Designing a minibinder against a winged helix-turn-helix regulator

An arginine stood out on the target surface, with an aspartate as its immediate neighbour and a nonpolar patch alongside. The target was a winged helix-turn-helix transcriptional regulator from Sphingomonadales, or possibly one domain of it.

Target sequence: MMNVAYKGLHFANCNDVAPILYRLAEKWPILVMMVLATGPRHFNQLRREAEGISQRMLTRTLRTLERDGLVSRTVQDTCPPRVDYALTSLGESFRDPIAALGTWALHHVHDIRRAQLRYDRLQAEA

Starting binder: SEVEKALDEIIELLEELIREVKEGKGLDLEKIREVKRKFKKIVSSSGGNYARASPFVLFFIAEAERSKDPEKILEILEVILELFRALRRESQ

The predicted pose of the binder on its target:
């Protein structure tokens, strides 16, 4: 049954799912989650390990992941105080999708490279 | 070069790990830690493509360590092996 609410509202089924997929399929959310899968990090550690990410982009990415319930932000009672980012249990459940996507990419990397070279050669022959 | 030798050693360790899991011996945690150790040294000394690959490599190593399914462990080790073979080809 098609839910009338999905036509202009974000309630049920595909219209609720697609924005999540689009956000999570991006480079920086995937990369940040892969780093956090190996343990909690504070901001500067994440910035170093996600090479090339700007401070503004990392802040935005962490905020989005926290809002989606995939990353938790915890202030540690240390001196000085430390802010740790870690995967939530929901964020941990995304490990298998990431691994599956990475596995697919690795199995097909040579075919994809061959297709890219063919495409680039045909464009240059124009 | 030292990076190429370290990559060759890592590939050899991964091939041994795959064989051992196929033989029903499980994942040798000391060998997988050695793979991590050698790779982290390459990242530290050489950066570049190794630093860009580091989150991906370390993520898959962690997936292998936490899995209890031999079939899944083998799949993951083969992914890691292919990653290192690609890095080795690009290291010339």

The 92-residue binder faced that pair, target Arg95 and Asp96, and the adjoining patch with its third and fourth helices. All structures and binding effects here were computed, not measured, and may be mistaken. Each mutant was made by editing the running best, initially the starting binder.

Mutant 1. Phe59→Leu, Ala62→Ile and Glu82→Arg came together. Phe59 had nestled among target Met34, Ala37, Arg95, Ile98 and Ala99, Ala62 had grazed target Thr38, and Glu82 had rested on target Leu106. The result was a large predicted loss, with no reliable bound arrangement. Leucine may have underfilled the ring's space, but the edits were not separated.

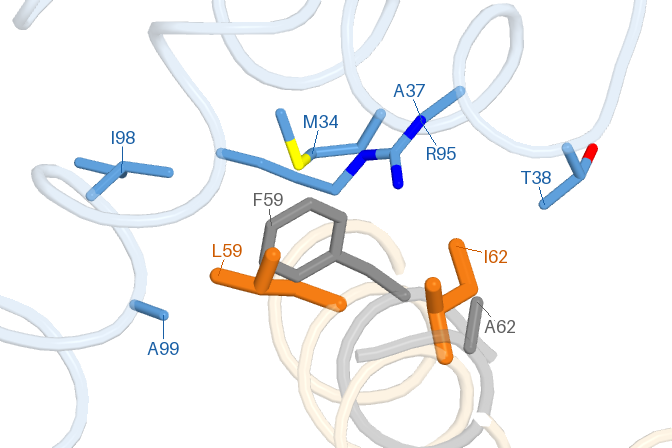
Phe59→Leu and Ala62→Ile (old side chains gray, new orange) beside target Met34, Thr38 and Ile98 (blue). Dashes in these pictures mark polar contacts in a single prediction; the text goes by what most predictions agree on, which may be fewer bonds.

Mutant 2. Glu63→Lys reversed the charge of a residue that had formed a salt bridge with target Arg95 while lying near Asp96. Predicted binding was reduced, and the binder's placement became uncertain. Pairing with the arginine probably mattered more than relieving repulsion from the aspartate.

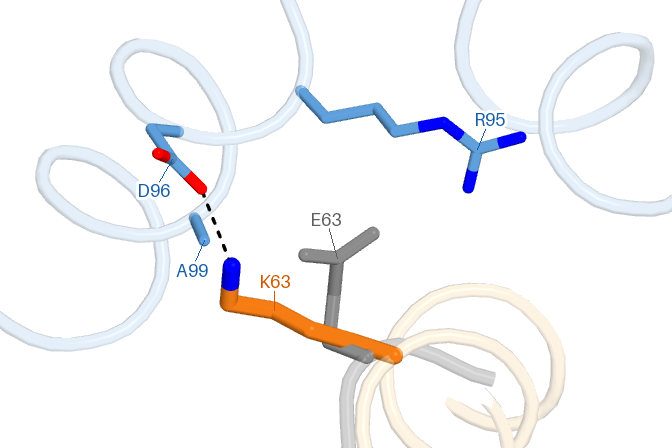
Glu63→Lys with target Arg95, Asp96 and Ala99.

Mutant 3. Phe59→Leu, in the nonpolar patch, was paired with Glu90→Tyr, at a helix 4 position without lasting target contact. This was a far poorer predicted binder, lacking a dependable pose. Two losses sharing one edit cast suspicion on removing the aromatic ring, without proving it responsible.

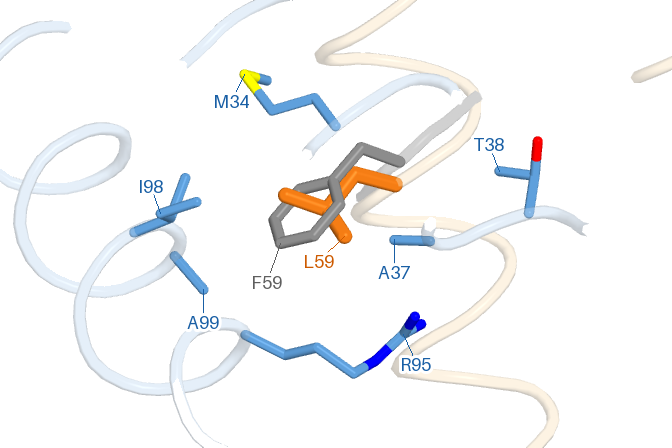
Phe59→Leu among target Met34, Ala37, Arg95, Ile98 and Ala99.

Mutant 4. Glu63→Met and Arg66→Leu replaced the salt-bridge partners of target Arg95 and Asp96, respectively, while Glu90→Asp lay outside the interface. The combination was predicted to be strongly deleterious. No convincing complex emerged, plausibly because nonpolar side chains could not complement either target charge.

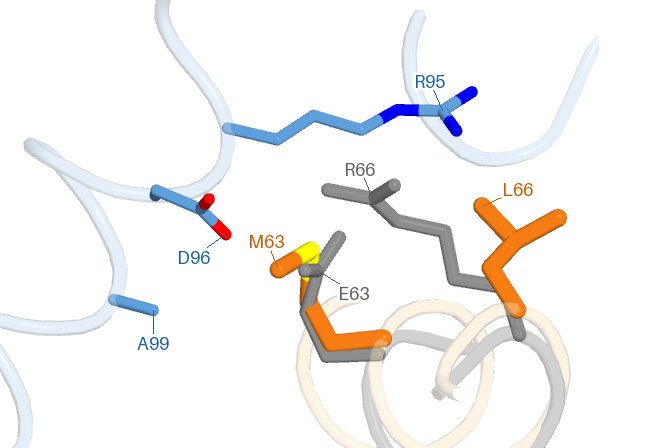
Glu63→Met and Arg66→Leu opposite target Arg95 and Asp96.

Mutant 5. Phe60→Tyr added a hydroxyl to a helix 3 ring that had lain against target Ala99 and Gly102. Predicted binding improved, making this the running best. Tyr60 still touched target Ala99 and hydrogen-bonded to its backbone, as well as to the backbone and side chain of target Thr103. Those bonds likely helped, although binder Phe56 lost contact with target Gly102.

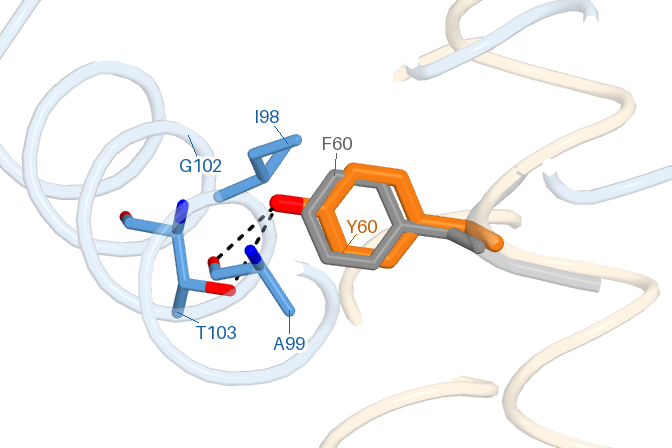
Phe60→Tyr beside target Ala99, Gly102 and Thr103.

Mutant 6. Tyr60→His put a smaller polar ring in place of the one bonded to target Ala99 and Thr103. A predicted loss followed. Histidine settled against target Gly102 without those hydrogen bonds, perhaps because it lacked tyrosine's reach.

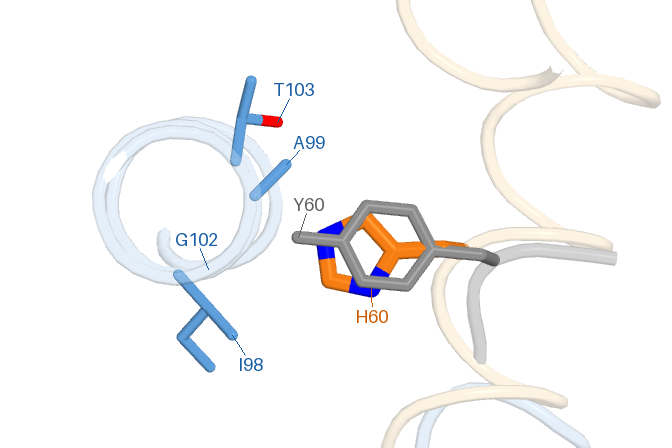
Tyr60→His near target Ala99, Gly102 and Thr103.

Mutant 7. Arg66→Gln neutralized a side chain that had paired with target Asp96 and leaned on the like-charged Arg95. Predicted binding was reduced. Glutamine hydrogen-bonded to target Arg95, which apparently did not repay the missing salt bridge.

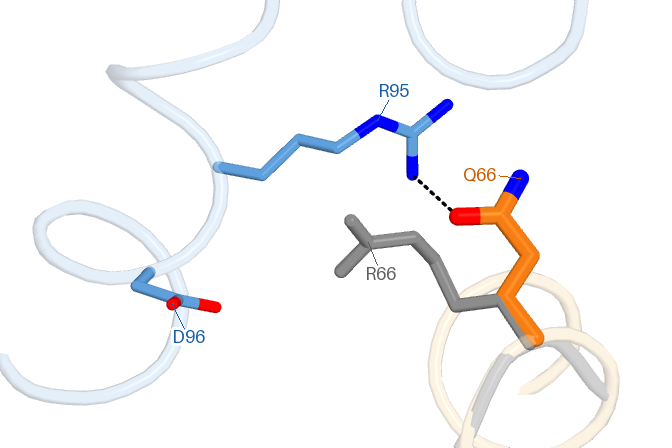
Arg66→Gln with target Arg95 and Asp96.

Mutant 8. Arg66→Trp exchanged the same partner of target Asp96 for a broad aromatic group. The edit was predicted to be deleterious. Tryptophan still lay against target Arg95, suggesting that surface contact could not substitute for positive charge here.

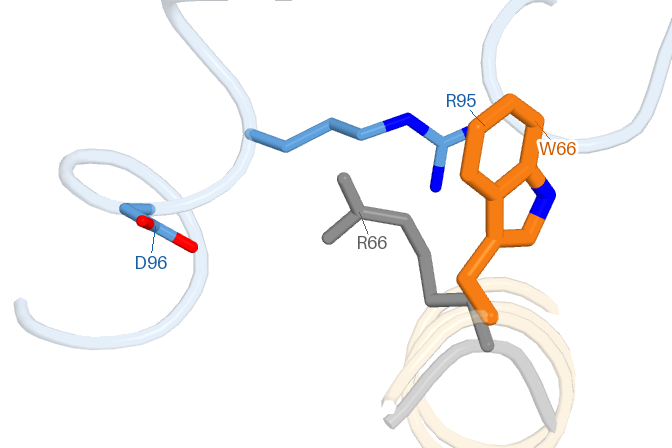
Arg66→Trp facing target Arg95 and Asp96.

Mutant 9. Tyr60→Met placed a flexible nonpolar chain where tyrosine had bonded to target Ala99 and Thr103. It gave a poorer predicted binder. Methionine kept the Ala99 contact but none of the hydrogen bonds, and binder Val79 shifted from target Thr103 to Leu106, as it had with histidine. Hydrophobicity alone seemed insufficient.

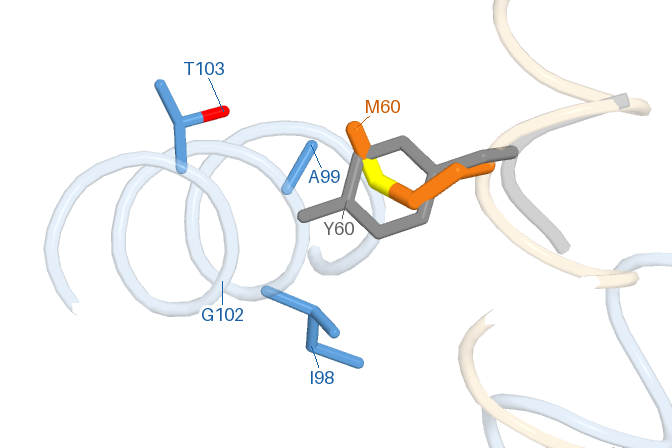
Tyr60→Met alongside target Ala99, Gly102 and Thr103.

Mutant 10. Phe56→Leu altered a contact with target Met34, and Arg66→Asp reversed the charge facing target Asp96. Together they brought a predicted loss. Leu56 still touched Met34, while Asp66 formed a salt bridge with target Arg95 instead. As in the single edits at 66, giving up the aspartate pairing was a likely cost, though leucine may have contributed.

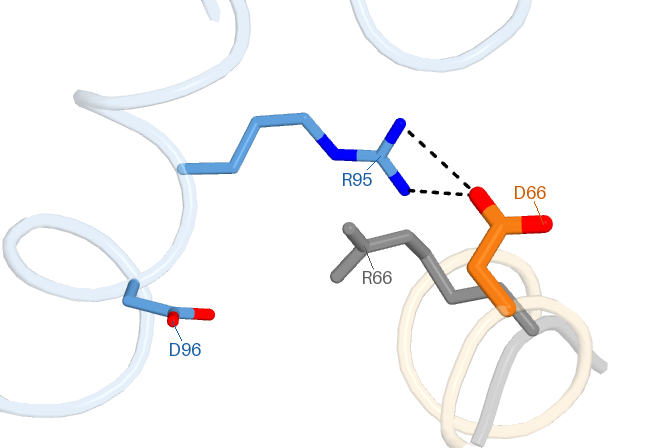
Arg66→Asp next to target Arg95 and Asp96.

Mutant 11. Ala62→Val and Glu75→Lys changed residues that had only brushed target Thr38 and Thr103, respectively. Predicted binding was essentially unchanged, and neither edit was kept. Valine made fuller contact with Thr38, while lysine found no steady partner. Either both effects were small or they cancelled.

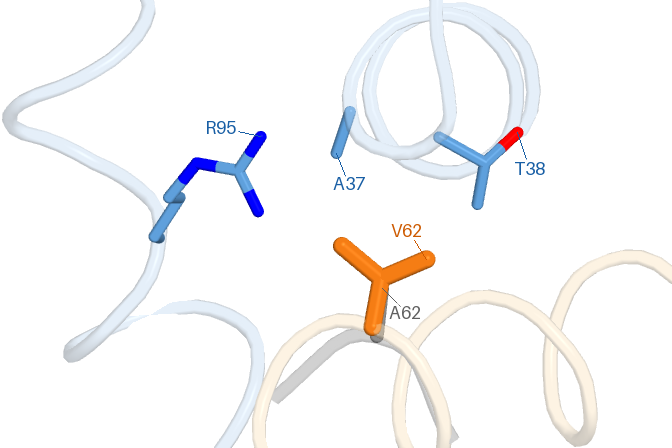
Ala62→Val near target Ala37, Thr38 and Arg95.

Mutant 12. Ala51→Arg, Phe56→Ala and Glu82→Ile were combined. Binder Ala51 had scarcely reached target Glu51, a loop residue; Phe56 had rested on target Met34; and Glu82 by then had no stable contact. A predicted gain carried all three into the running best. Arg51 formed a salt bridge with target Glu51, while Ala56 and Ile82 grazed target Met34 and His107, respectively. Binder Arg52 also met target Glu51, and binder Glu75 met target Thr103. The new charge pair offered a plausible explanation, but no edit was tested alone.

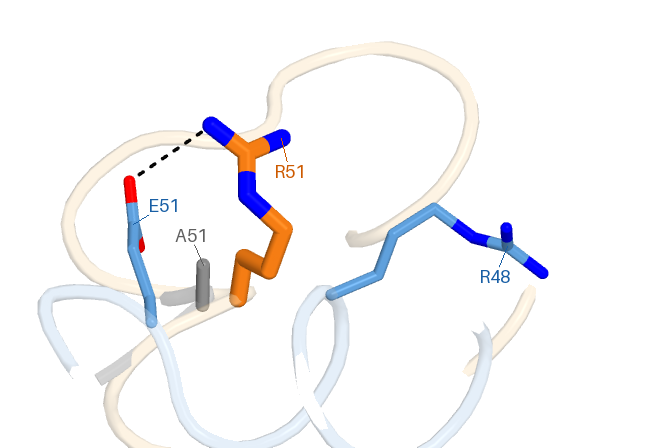
Binder Ala51→Arg with target Arg48 and Glu51.

Mutant 13. Arg51→His and Arg66→Asp replaced the partners of target Glu51 and Asp96, and Phe59→Gln replaced the ring seated by target Met34 and Ile98. Predicted binding was sharply reduced, and the binder could not be placed with confidence. A polar amide probably suited the nonpolar patch badly, though the charge changes confounded that reading.

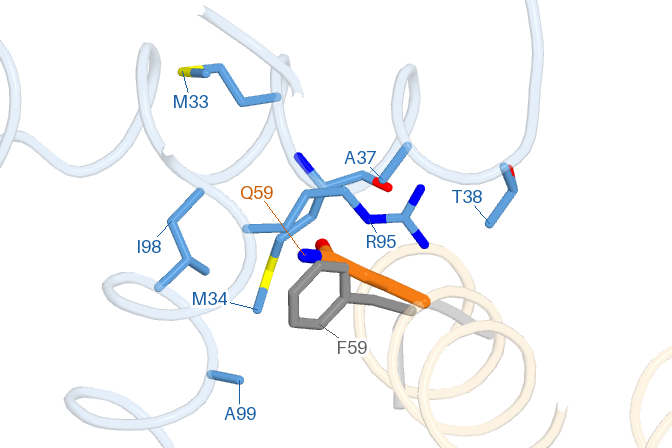
Phe59→Gln, overlaid on the earlier design's pose, among target Met34, Ala37, Arg95 and Ile98.

Mutant 14. The edits were Pro55→Phe, Arg66→Gln and Val79→Asn. On the target, the proline had touched Leu31 and Val35, the arginine Arg95 and Asp96, and the valine Thr103. This was a much poorer predicted binder, with no trustworthy pose. Arg66→Gln had already been unfavorable alone; crowding at 55 or polarity at 79 may have added to the cost.

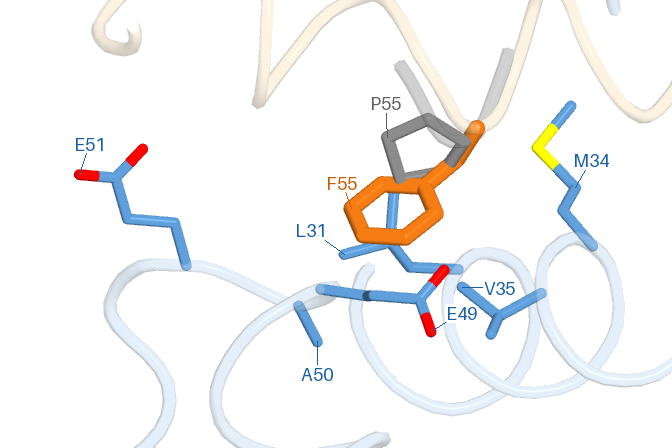
Pro55→Phe, overlaid on the earlier design's pose, near target Leu31, Met34 and Val35.

Mutant 15. Tyr60→Val, Ala62→Glu and Glu63→Trp all fell in helix 3. Tyr60 had bonded to the target backbone at Ala99 and Thr103, Ala62 had skimmed target Thr38 and Arg95, and Glu63 had paired with that arginine. The predicted loss was large and left the binding geometry unresolved. This fitted the earlier sensitivity of positions 60 and 63, without singling out either.

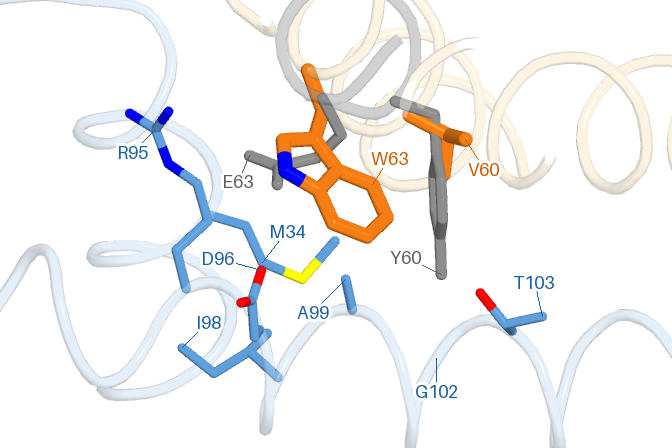
Glu63→Trp and Tyr60→Val with target Arg95, Asp96, Ala99 and Thr103.

Mutant 16. Asp8→Ser changed a helix 1 residue with no regular target contact, and Val79→Ala trimmed a helix 4 residue resting on target Thr103. The pair was predicted to be beneficial and joined the running best. Ala79 and Tyr60 now both pressed against target Thr103 and Leu106, and Ile82 against target His107. However, Tyr60 lost its backbone hydrogen bonds, and binder Glu75 left Thr103. The smaller side chain may have allowed a closer fit, although a contribution from Ser8 was not excluded.

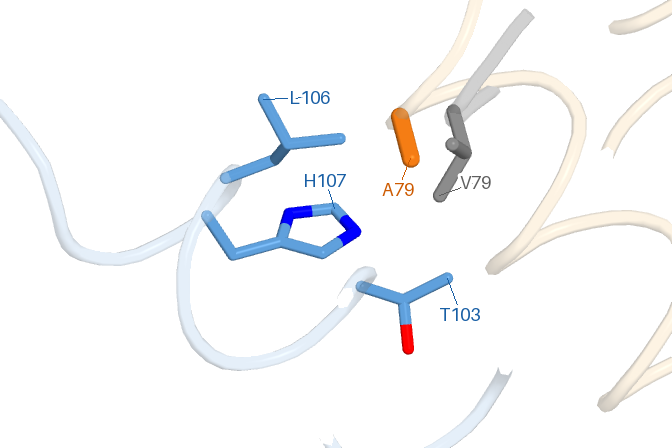
Val79→Ala beside target Thr103, Leu106 and His107.

Mutant 17. Tyr50→Phe, at a position with no persistent target contact, accompanied Glu63→Gln, which neutralized the partner of target Arg95. Predicted binding was reduced. Phe50 remained unengaged, and Gln63 hydrogen-bonded to target Arg95 and Asp96, but the salt bridges from both 63 and binder Arg66 disappeared. Neutral hydrogen bonds seemed a poor exchange for the charged network.

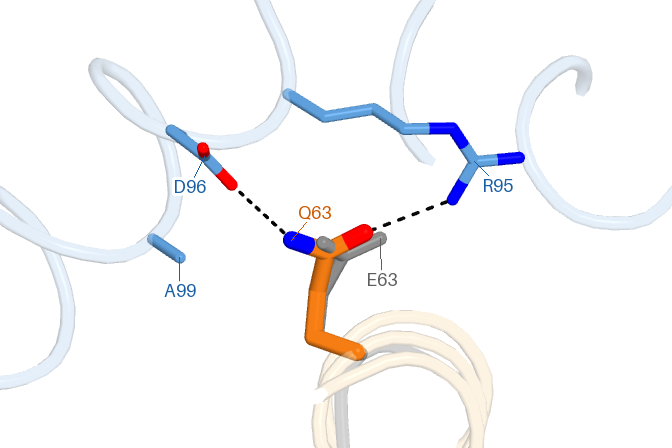
Glu63→Gln opposite target Arg95, Asp96 and Ala99.

Mutant 18. Arg51→His alone replaced the side chain that had lain against target Glu51 and paired with its charge. The edit was predicted to be roughly neutral and was not retained. Histidine preserved the packing and hydrogen-bonded to the backbone of target Arg48, while binder Arg52 took over the salt bridge, which probably compensated.

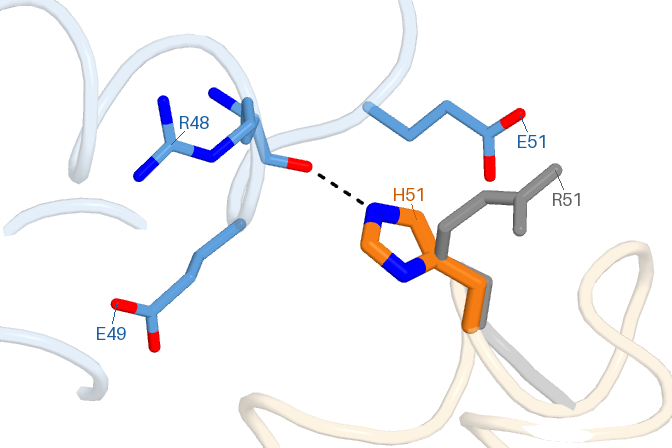
Binder Arg51→His near target Arg48, Glu49 and Glu51.

The overall best was mutant 16, a far better predicted binder than the start, with a confidently modelled interface. It carried Asp8→Ser, Ala51→Arg, Phe56→Ala, Phe60→Tyr, Val79→Ala and Glu82→Ile.

Final sequence: SEVEKALSEIIELLEELIREVKEGKGLDLEKIREVKRKFKKIVSSSGGNYRRASPAVLFYIAEAERSKDPEKILEILEAILILFRALRRESQ

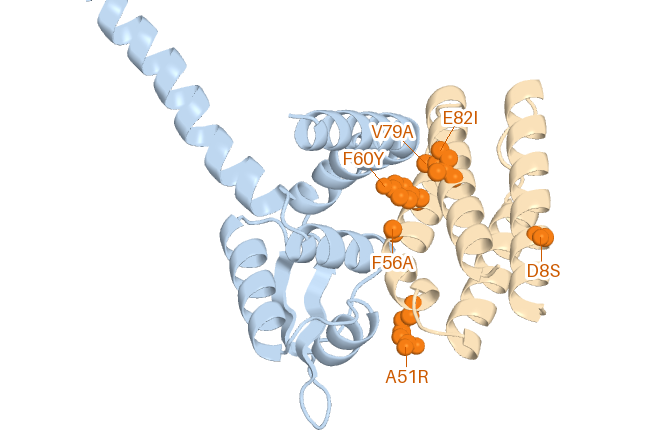
The final complex, with the target pale blue, the binder pale orange and side chains differing from the start as orange spheres.

The predictions favored an aromatic centre on binder helix 3: phenylalanine at 59 for the patch around target Met34 and Ile98, and tyrosine at 60 along target Gly102, Thr103 and Leu106. Beside it they favored complementary charges, with Glu63 facing target Arg95 and Arg66 facing target Asp96.

Less direct evidence supported proline at 55 against target Leu31 and Val35, a positive side chain at 51 or 52 for target Glu51, and a nonpolar helix 4 face, with small Ala79 beside Ile82 and Leu83, against target Leu106 and His107. The changes to avoid, by these predictions, were neutralizing or reversing the charges at 63 and 66, replacing Tyr60 with shorter side chains and, probably, giving up the ring at 59.